Shaping a nanobody against a Bdellovibrio MarR-type protein

The starting design was a 117-residue nanobody that sat against the helices and neighbouring loops of an HTH MarR-type domain-containing protein from Bdellovibrio. Structures and outcomes alike were computed rather than measured, with each effect judged from a predicted interface. Residues are numbered sequentially along each chain, not by an antibody scheme.

Target sequence: MSNEIPESLRLFLRRNINSVSLLDVLFLLKRGAPQTWSPEELSVEMRTNKSYAASQLAELQALNLIHLDGTKYIYDPSPQDREMIEALESLYNSRRSTVINFIYSQPIDSIRDFADAFKIKKD

Starting nanobody: QVQLVESGGGLVQSGDSLRLSCTASGRTSGLVLMGWYRQAPGKRRELVADIFSGGRAFYADSVKGRFTISRDNTKDTVYLQMNSLKPEDTAVYYCNALSSADGREYWGKGTQVTVSS

In silico complex, binder last:
């Protein structure tokens, strides 16, 4: 099995995804599309607090991967980003450790999100 | 399910060209990324090139300028044109595909490319 992630997917991860938590939220919204999500609904599904869920959704919106449909968020990346996310999900399913290790080995911008990824879920 | 079948490998001399083909069959409508990996004896399998269904292609540094990947979505086939082959290109070349339809990764059985000096 190759340890090498396709370059296009490495660039996408470096630019957009700096934590496993953010990636998991992205795929949740993708799989549920066209279902919309409030921070409250996301926090219940992910077993985390509402403030953290809201921050994850705000981050994905700032990256233009989701948008507000009324008061809730819906998965809506550009066609190019959709293509990347689809390939990335397939790779994540088949090479999970490789993808996780890449996320944690990224430059300084991922250190803060790495710390956030180790933030323990609160009841 | 998707099956990937490679063809076009063989024995060639340094400086020669070779064209690999990989044809997908089965549930092929969602093959968002197709590409080629290679594995030389004693080495890890490494990415050579890949191409999205939309046509964007990416290459490993070691093959840039010598190899060209292309894709025919009407035939569910990906091609690797390998020019200016070197002994270092000797490997088993594997076709790979990522499917958005079922969220899975598929591999071919591989085709041997041997470049003699």
């Amino acid at each position: 099995m190759s340890n090498e992630i396709p370059e296009s997917l490495r660039l996408f991860l470096r630019r957009n995804i700096n934590s496993v938590s953010l990636l998991d939220v992205l795929f949740l919204l993708k799989r549920g599309a066209p279902q919309t999500w409030s921070p409250e609904e996301l926090s219940v599904e992910m077993r985390t607090n509402k403030s953290y869920a809201a921050s994850q959704l705000a981050e994905l919106q700032a990256l233009n991967l989701i948008h507000l449909d009324g008061t809730k968020y819906i998965y809506d990346p550009s066609p190019q980003d959709r293509e990347m996310i689809e390939a990335l999900e397939s790779l994540y399913n088949s090479r999970r450790s490789t993808v996780i290790n890449f996320i944690y080995s990224q430059p300084i911008d991922s250190i803060r999100d790495f710390a956030d990824a180790f933030k323990i879920k609160k009841d | 399910q998707v099956q990937l079948v490679e063809s076009g490998g063989g024995l060639v001399q340094s400086g020669d060209s070779l064209r690999l083909s990989c044809t997908a069959s089965g549930r092929t409508s969602g093959l968002v990324l197709m590409g080629w990996y290679r594995q030389a004896p004693g080495k890890r399998r490494e990415l050579v090139a890949d191409i999205f269904s939309g046509g964007r292609a990416f290459y490993a540094d070691s093959v840039k300028g010598r190899f060209t990947i292309s894709r025919d979505n009407t035939k569910d086939t990906v091609y690797l044109q390998m020019n200016s082959l070197k002994p270092e290109d000797t490997a088993v070349y594997y076709c790979n595909a990522l499917s958005s339809a079922d969220g899975r990764e598929y591999w071919g059985k591989g085709t041997q490319v041997t470049v003699s000096s």

The nanobody used all three CDR loops. In CDR1, V32 lay against target E83, E86 and A87, and L33 against target P6 and A87. In CDR2, F52 covered target S8, E83 and M84, F58 rested on target S8, and both S53 and the backbone of G54 hydrogen bonded to target E83. In CDR3, L98 met target A87 and L91, the S99 backbone bonded to target S90, S100 touched target E86, and E105 made a hydrogen bond to target S94 and a salt bridge to target R95. From the framework, Y37 also bonded to target R95, and L47 leaned on target P6.

Each new design was made by swapping residues in the best nanobody so far, called the working design, and was compared with it.

Placed in the working design, N96T shifted predicted binding sharply for the worse. N96, at the base of CDR3, had only grazed target R95, and with threonine the nanobody could not be placed reliably on the target. So faint a contact did not explain the loss, though a side chain branched close to the backbone may have disturbed the loop.

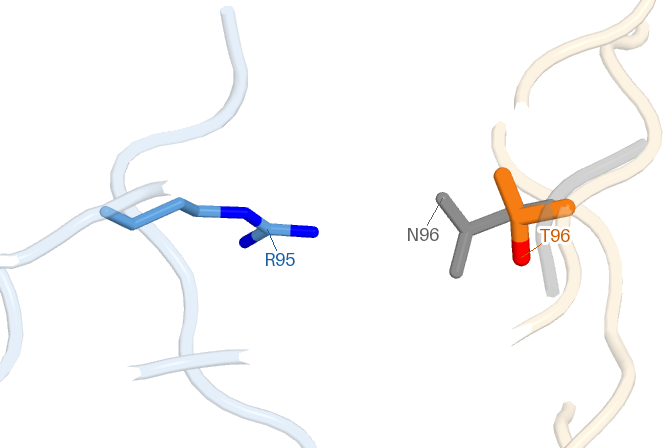
N96T near target R95, with the variant laid onto the earlier pose, the old side chain gray, the new one orange and target residues blue. Only one of the repeated predictions is pictured each time, with dashes for its possible hydrogen bonds; the text goes by what most predictions agree on, which may be fewer bonds.

The D50P variant, modelled with the target, appeared to be a far weaker binder. D50 in CDR2 had just brushed target P6, and the variant found no dependable position. Proline lacks a backbone amide hydrogen and restricts the chain, so the damage plausibly lay in the nanobody's own shape.

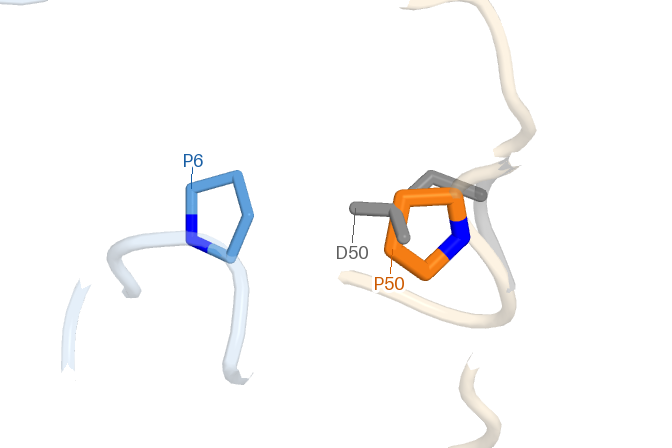
D50P near target P6, with the variant laid onto the earlier pose.

G54P left the predicted hold on the target much looser. The backbone of this CDR2 glycine had hydrogen bonded to target E83, and with proline no clear binding mode emerged. Glycine can donate a backbone hydrogen bond and adopt tight turns, and proline probably took away both abilities.

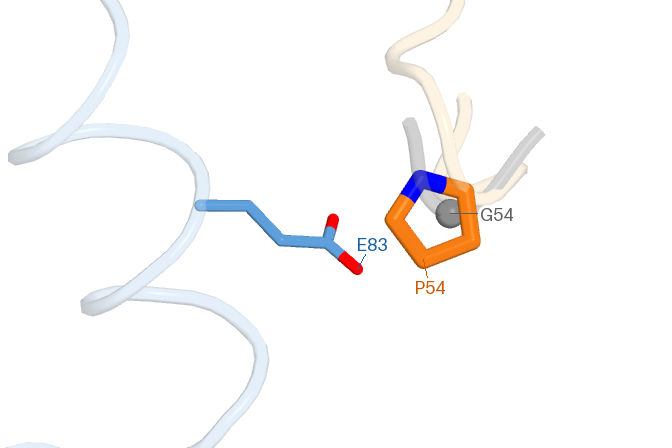
G54P beside target E83.

The design with F52K was predicted to bind far more weakly than the working design. The CDR2 phenylalanine had spread across target S8, E83 and M84, whereas the lysine variant had no settled placement. A positive charge might seem to suit target E83, but this spot apparently needed a broad nonpolar face more than a charge partner.

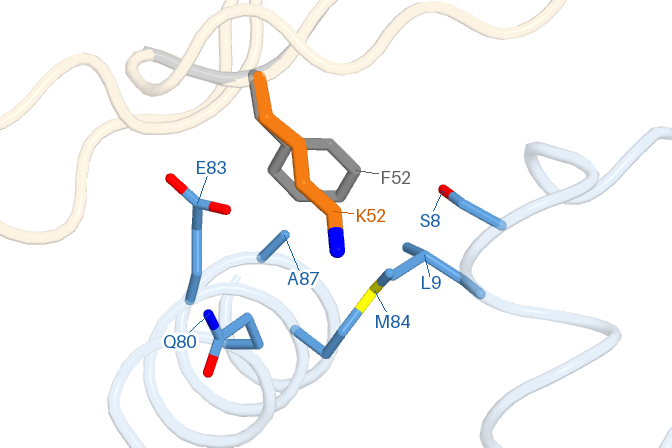
F52K among target S8, E83, M84 and A87, with the variant laid onto the earlier pose.

With L98E introduced, the computed affinity fell steeply. L98 in CDR3 had nestled against target A87 and L91, and the glutamate variant could not be docked with any certainty. Pressing a carboxylate onto nonpolar side chains strips it of water and offers nothing in return, which was the likely cost.

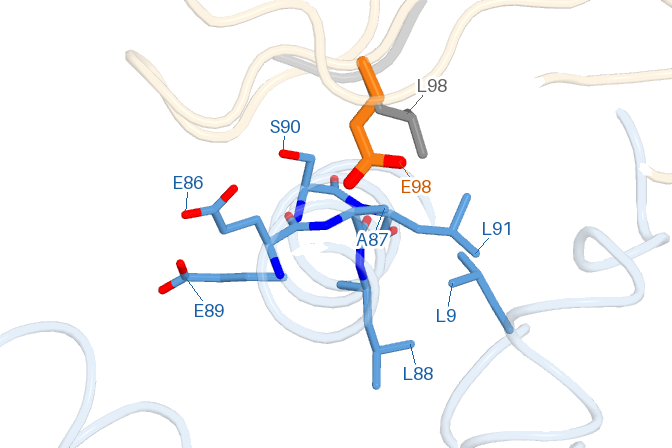
L98E near target A87, S90 and L91, with the variant laid onto the earlier pose.

R104G, placed in the working design, shifted predicted binding favorably. This CDR3 position only skimmed target S90, as either arginine or glycine. The new contact came elsewhere, as R56 in CDR2 formed a hydrogen bond to the backbone of target Q80. Glycine may have let CDR3 settle more comfortably, but the local contacts did not explain the gain. R104G was carried forward.

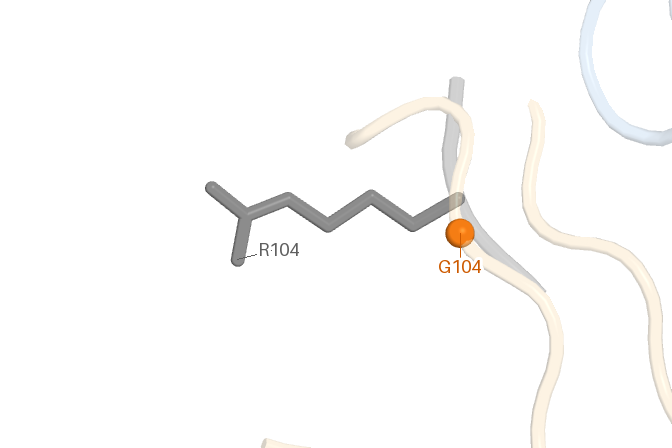
R104G, with no target residue close enough to be drawn.

Modelled in complex, the variant with L98P, S99E and S100T seemed a much weaker binder. These CDR3 residues had run along the target helix, L98 against target A87, S90 and L91, the S99 backbone bonded to target S90, and S100 against target E86. No trustworthy arrangement remained. Proline could have bent the loop, and glutamate brought negative charge toward an acidic helix, but the swaps could not be judged separately.

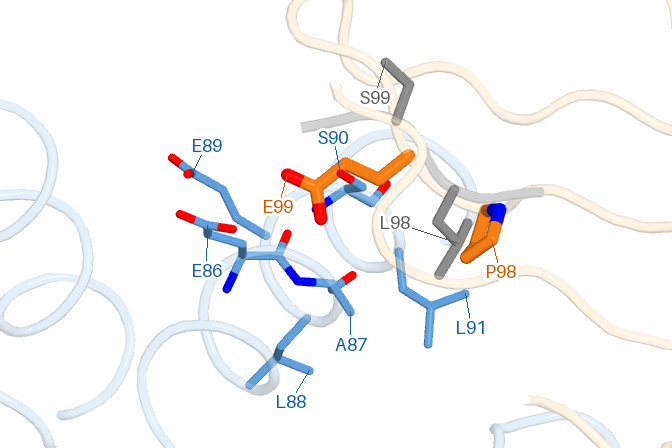
L98P and S99E along target E86, A87, S90 and L91, with the variant laid onto the earlier pose.

Together, F52L, G54S and R56S left the modelled grip far looser. In the working design, F52 covered its patch around target M84, G54 bonded to target E83, and R56 both engaged target Q80 and formed a salt bridge with target E83. The variant had no well-defined place on the target. Shrinking the ring, constraining the turn and removing the charge could each have contributed.

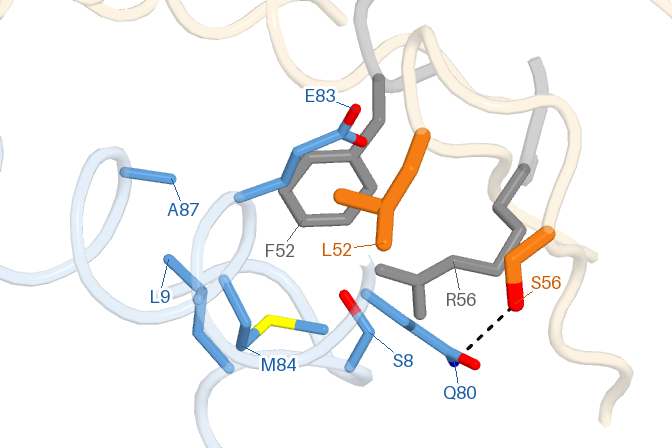
F52L and R56S near target S8, Q80, E83 and M84.

The design combining F52Q, S53N and S99T was expected to bind much more weakly. It replaced the ring over target S8, E83 and M84 with a polar amide, and altered the serines that bonded to target E83 and S90. Its position on the target became uncertain. Loss of the ring was a reasonable suspect, given F52K, though this design did not isolate it.

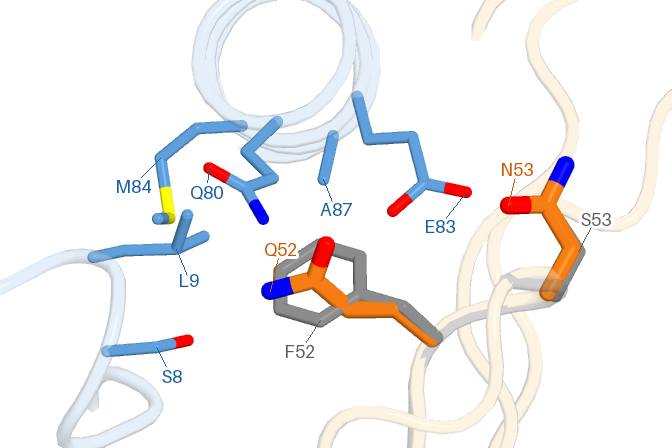
F52Q and S53N near target S8, E83 and M84, with the variant laid onto the earlier pose.

With F52M, S53N and S99G introduced, the predicted affinity fell, plainly but not steeply. M52 still lay against target E83 and M84 but missed target S8, N53 kept only a faint touch on target E83, and G99 preserved the backbone bond to target S90. Nanobody L33, L47 and D50 gained contacts with target L9, E7 and P6, respectively, while V32 lost target E83 and R56 lost its bonds to target Q80 and E83. Methionine may have been a partial substitute for the ring, although the other swaps clouded that reading.

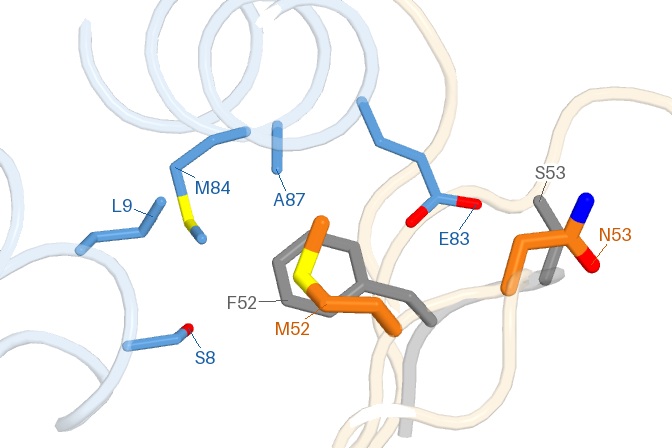
F52M and S53N near target S8, E83 and M84.

In the working design, A101G left predicted binding about where it was. The CDR3 alanine had no consistent contact with the target, and glycine merely brushed target E86. The lost methyl group had apparently been doing little, and the swap was not kept.

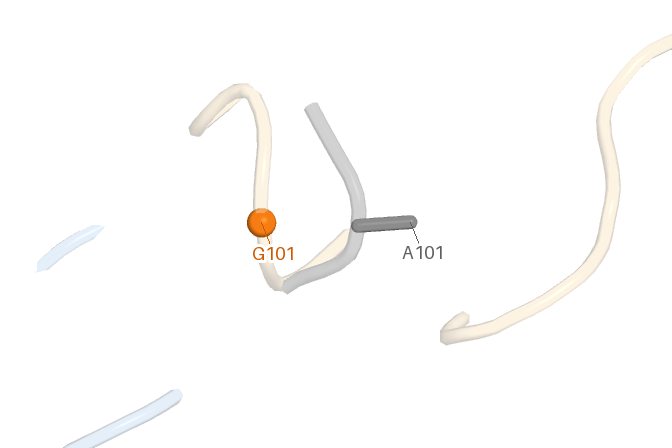
A101G, with no target residue near enough to be drawn.

The variant carrying L33G, D50Y and S100L looked like a far weaker binder when modelled. L33 had bridged target P6 and A87, D50 had grazed target P6, and S100 had rested on target E86. Afterwards no reliable complex was predicted. Glycine removed a nonpolar bridge while tyrosine and leucine added bulk where room may have been short, and any of these could have been responsible.

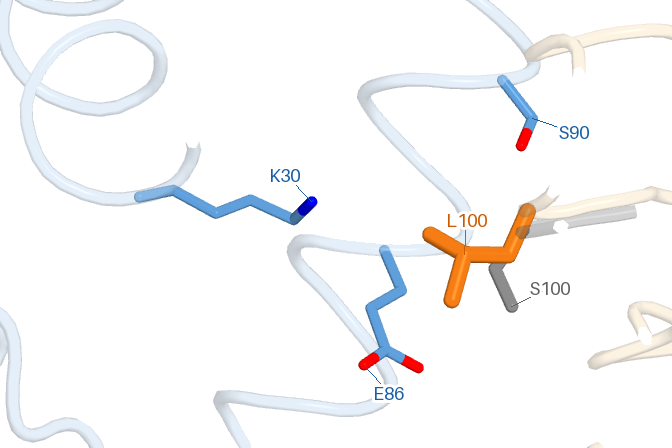
S100L near target K30, E86 and S90, with the variant laid onto the earlier pose.

F58D left the predicted hold tighter. The CDR2 phenylalanine had rested on target S8, while the aspartate sat close to the like charge of target E7, and nanobody R56 lost its contacts with target Q80 and E83. These changes would ordinarily count against a design, so the contacts did not explain the improvement. They did suggest that the R56 bonds were dispensable. F58D joined R104G in the working design.

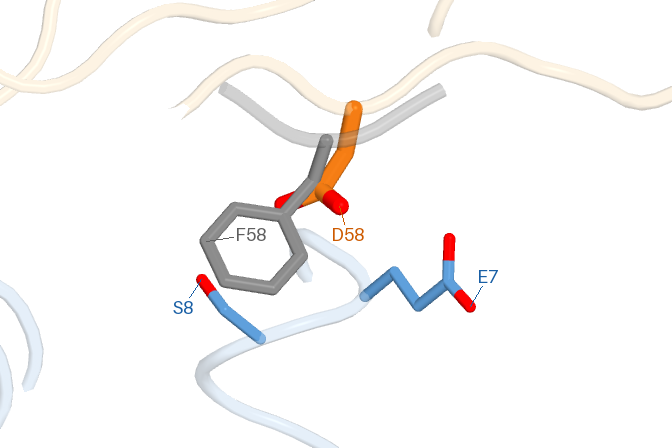
F58D beside target E7 and S8.

The design with S53H, R56H and G103A was predicted to bind more strongly than the working design. In CDR2, H53 gave up the serine's hydrogen bond to target E83 and hardly touched it, while H56 bonded to target S8, where the arginine had only skimmed target S8 and M84. In CDR3, A103 kept the backbone bond to target N93 and added contact with target E89. The new bond and extra packing may have outweighed the loss, but no single swap could be credited. All three were carried forward.

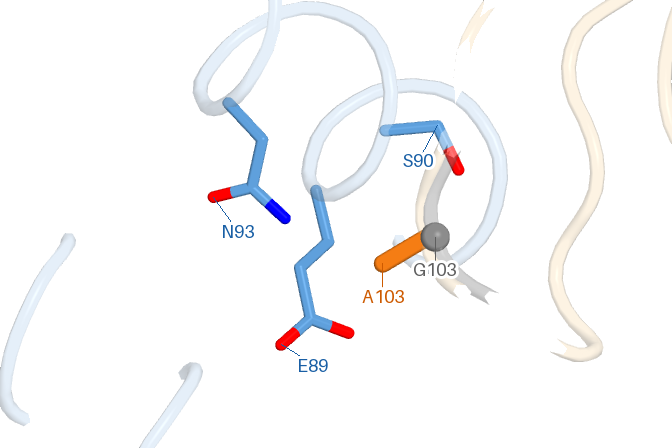
G103A beside target E89, S90 and N93.

With F52R introduced, the computed affinity dropped sharply. The ring's contacts with target S8, E83 and M84 gave way to a complex with no definite geometry. Arginine has a flat end and could in principle pair with target E83, yet it fared as lysine had, strengthening the inference that this patch favored a nonpolar ring.

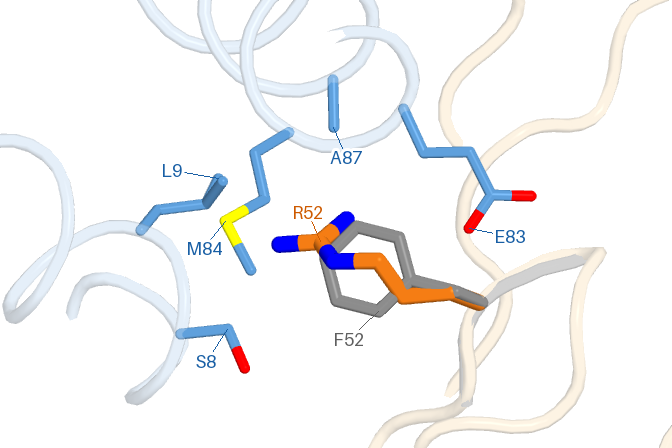
F52R among target S8, E83, M84 and A87, with the variant laid onto the earlier pose.

Placed in the working design, L98F shifted predicted binding very unfavorably. Leucine had fitted against target A87, S90 and L91, whereas phenylalanine met target P6, A87 and L91, and the nanobody moved. Its V32 lost target E86 and A87, and L33 lost target P6. New contacts from D50, H56 and S100 to target S8, Q80 and S90, respectively, evidently did not compensate. Taken with L98E, this suggested that size mattered here as well as nonpolar character.

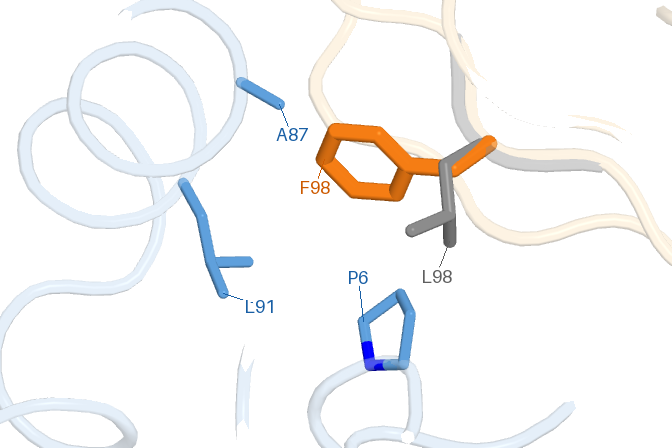
L98F near target P6, A87 and L91, with the old binder laid onto the new pose.

The D58N variant, modelled with the target, seemed a far weaker binder. By this stage D58 lay against target E7 and hydrogen bonded to target S8. Asparagine kept both contacts and removed the like-charge pairing, while across the interface nanobody L98 lost touch with target L91. These contacts hardly explained so large a drop, but aspartate had now outperformed both phenylalanine and its own neutral counterpart.

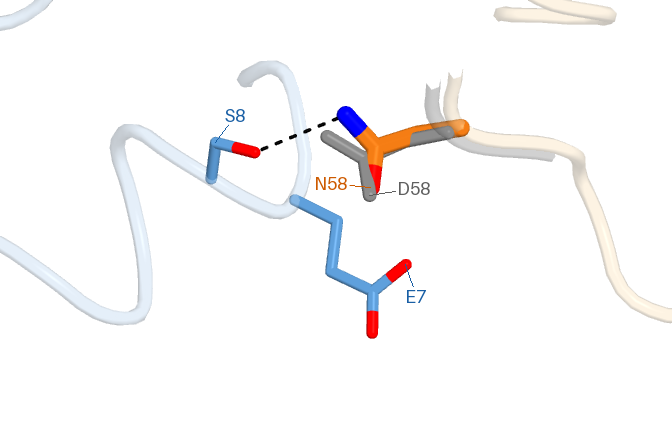
D58N beside target E7 and S8.

E105L left the modelled hold much looser. The CDR3 glutamate had hydrogen bonded to target S94 and formed a salt bridge with target R95. Leucine could do neither and lay against target E4 and P6 in a displaced complex. Nanobody Y37 traded its bond to target R95 for one to the backbone of target E7, L47 and D50 gained contacts with target E7 and S8, and V32 lost target E83 and E86. The glutamate had probably anchored the nanobody's orientation.

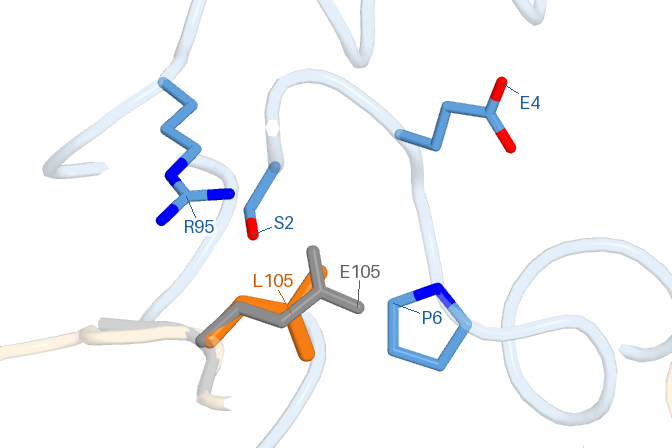
E105L near target S2, E4, P6 and R95, with the old binder laid onto the new pose.

The design with D50E, F52L and S99I was expected to bind far more weakly. D50 had lightly touched target P6 and E7, F52 had covered target S8, E83 and M84, and the S99 backbone had bonded to target S90. The variant could not be positioned convincingly. The smaller side chain at nanobody position 52 fitted the earlier losses there, but the longer acid and the branched isoleucine might also have mattered.

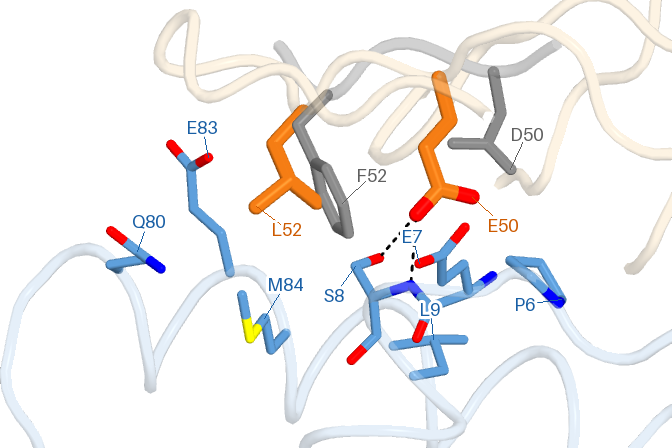
F52L and D50E near target P6, E7, S8, E83 and M84.

The best design overall therefore carried S53H, R56H, F58D, G103A and R104G. Its predicted binding was far better than that of the start, and its interface was modelled with confidence. Its framework also engaged the target's N-terminus, with R45 bonded backbone to backbone with target S2 and the L47 backbone bonded to target E4.

Final nanobody: QVQLVESGGGLVQSGDSLRLSCTASGRTSGLVLMGWYRQAPGKRRELVADIFHGGHADYADSVKGRFTISRDNTKDTVYLQMNSLKPEDTAVYYCNALSSADAGEYWGKGTQVTVSS

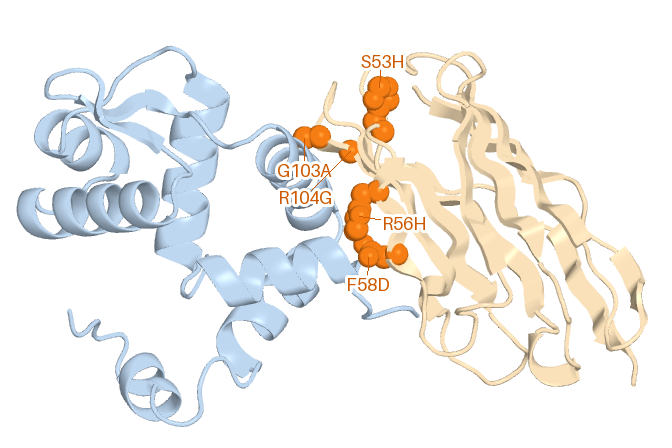
The whole final complex, with the target pale blue, the binder pale orange and the side chains that differ from the start as orange spheres.

For this target, the predictions favored a closely fitted nonpolar centre with polar anchors around it. The centre consisted of the binder's aromatic F52 over target S8, E83 and M84 and its medium-sized L98 against target A87, S90 and L91, flanked by V32 and L33. The anchors were the binder's acidic E105 at target S94 and R95, Y37 at target R95, and backbone bonds from G54, S99 and A103 to target E83, S90 and N93. Gains came at the edges, from binder D58 near target E7 and S8, from the small G104, and from H53, H56 and A103 as a group.

The predictions argued against a positive charge at binder position 52, an acid or a larger ring at 98, a nonpolar replacement for the acid at 105, the neutral amide at 58, and proline at 50 or 54. They also favored keeping the binder's D50 and N96, which made little contact with the target yet did not tolerate the swaps tried.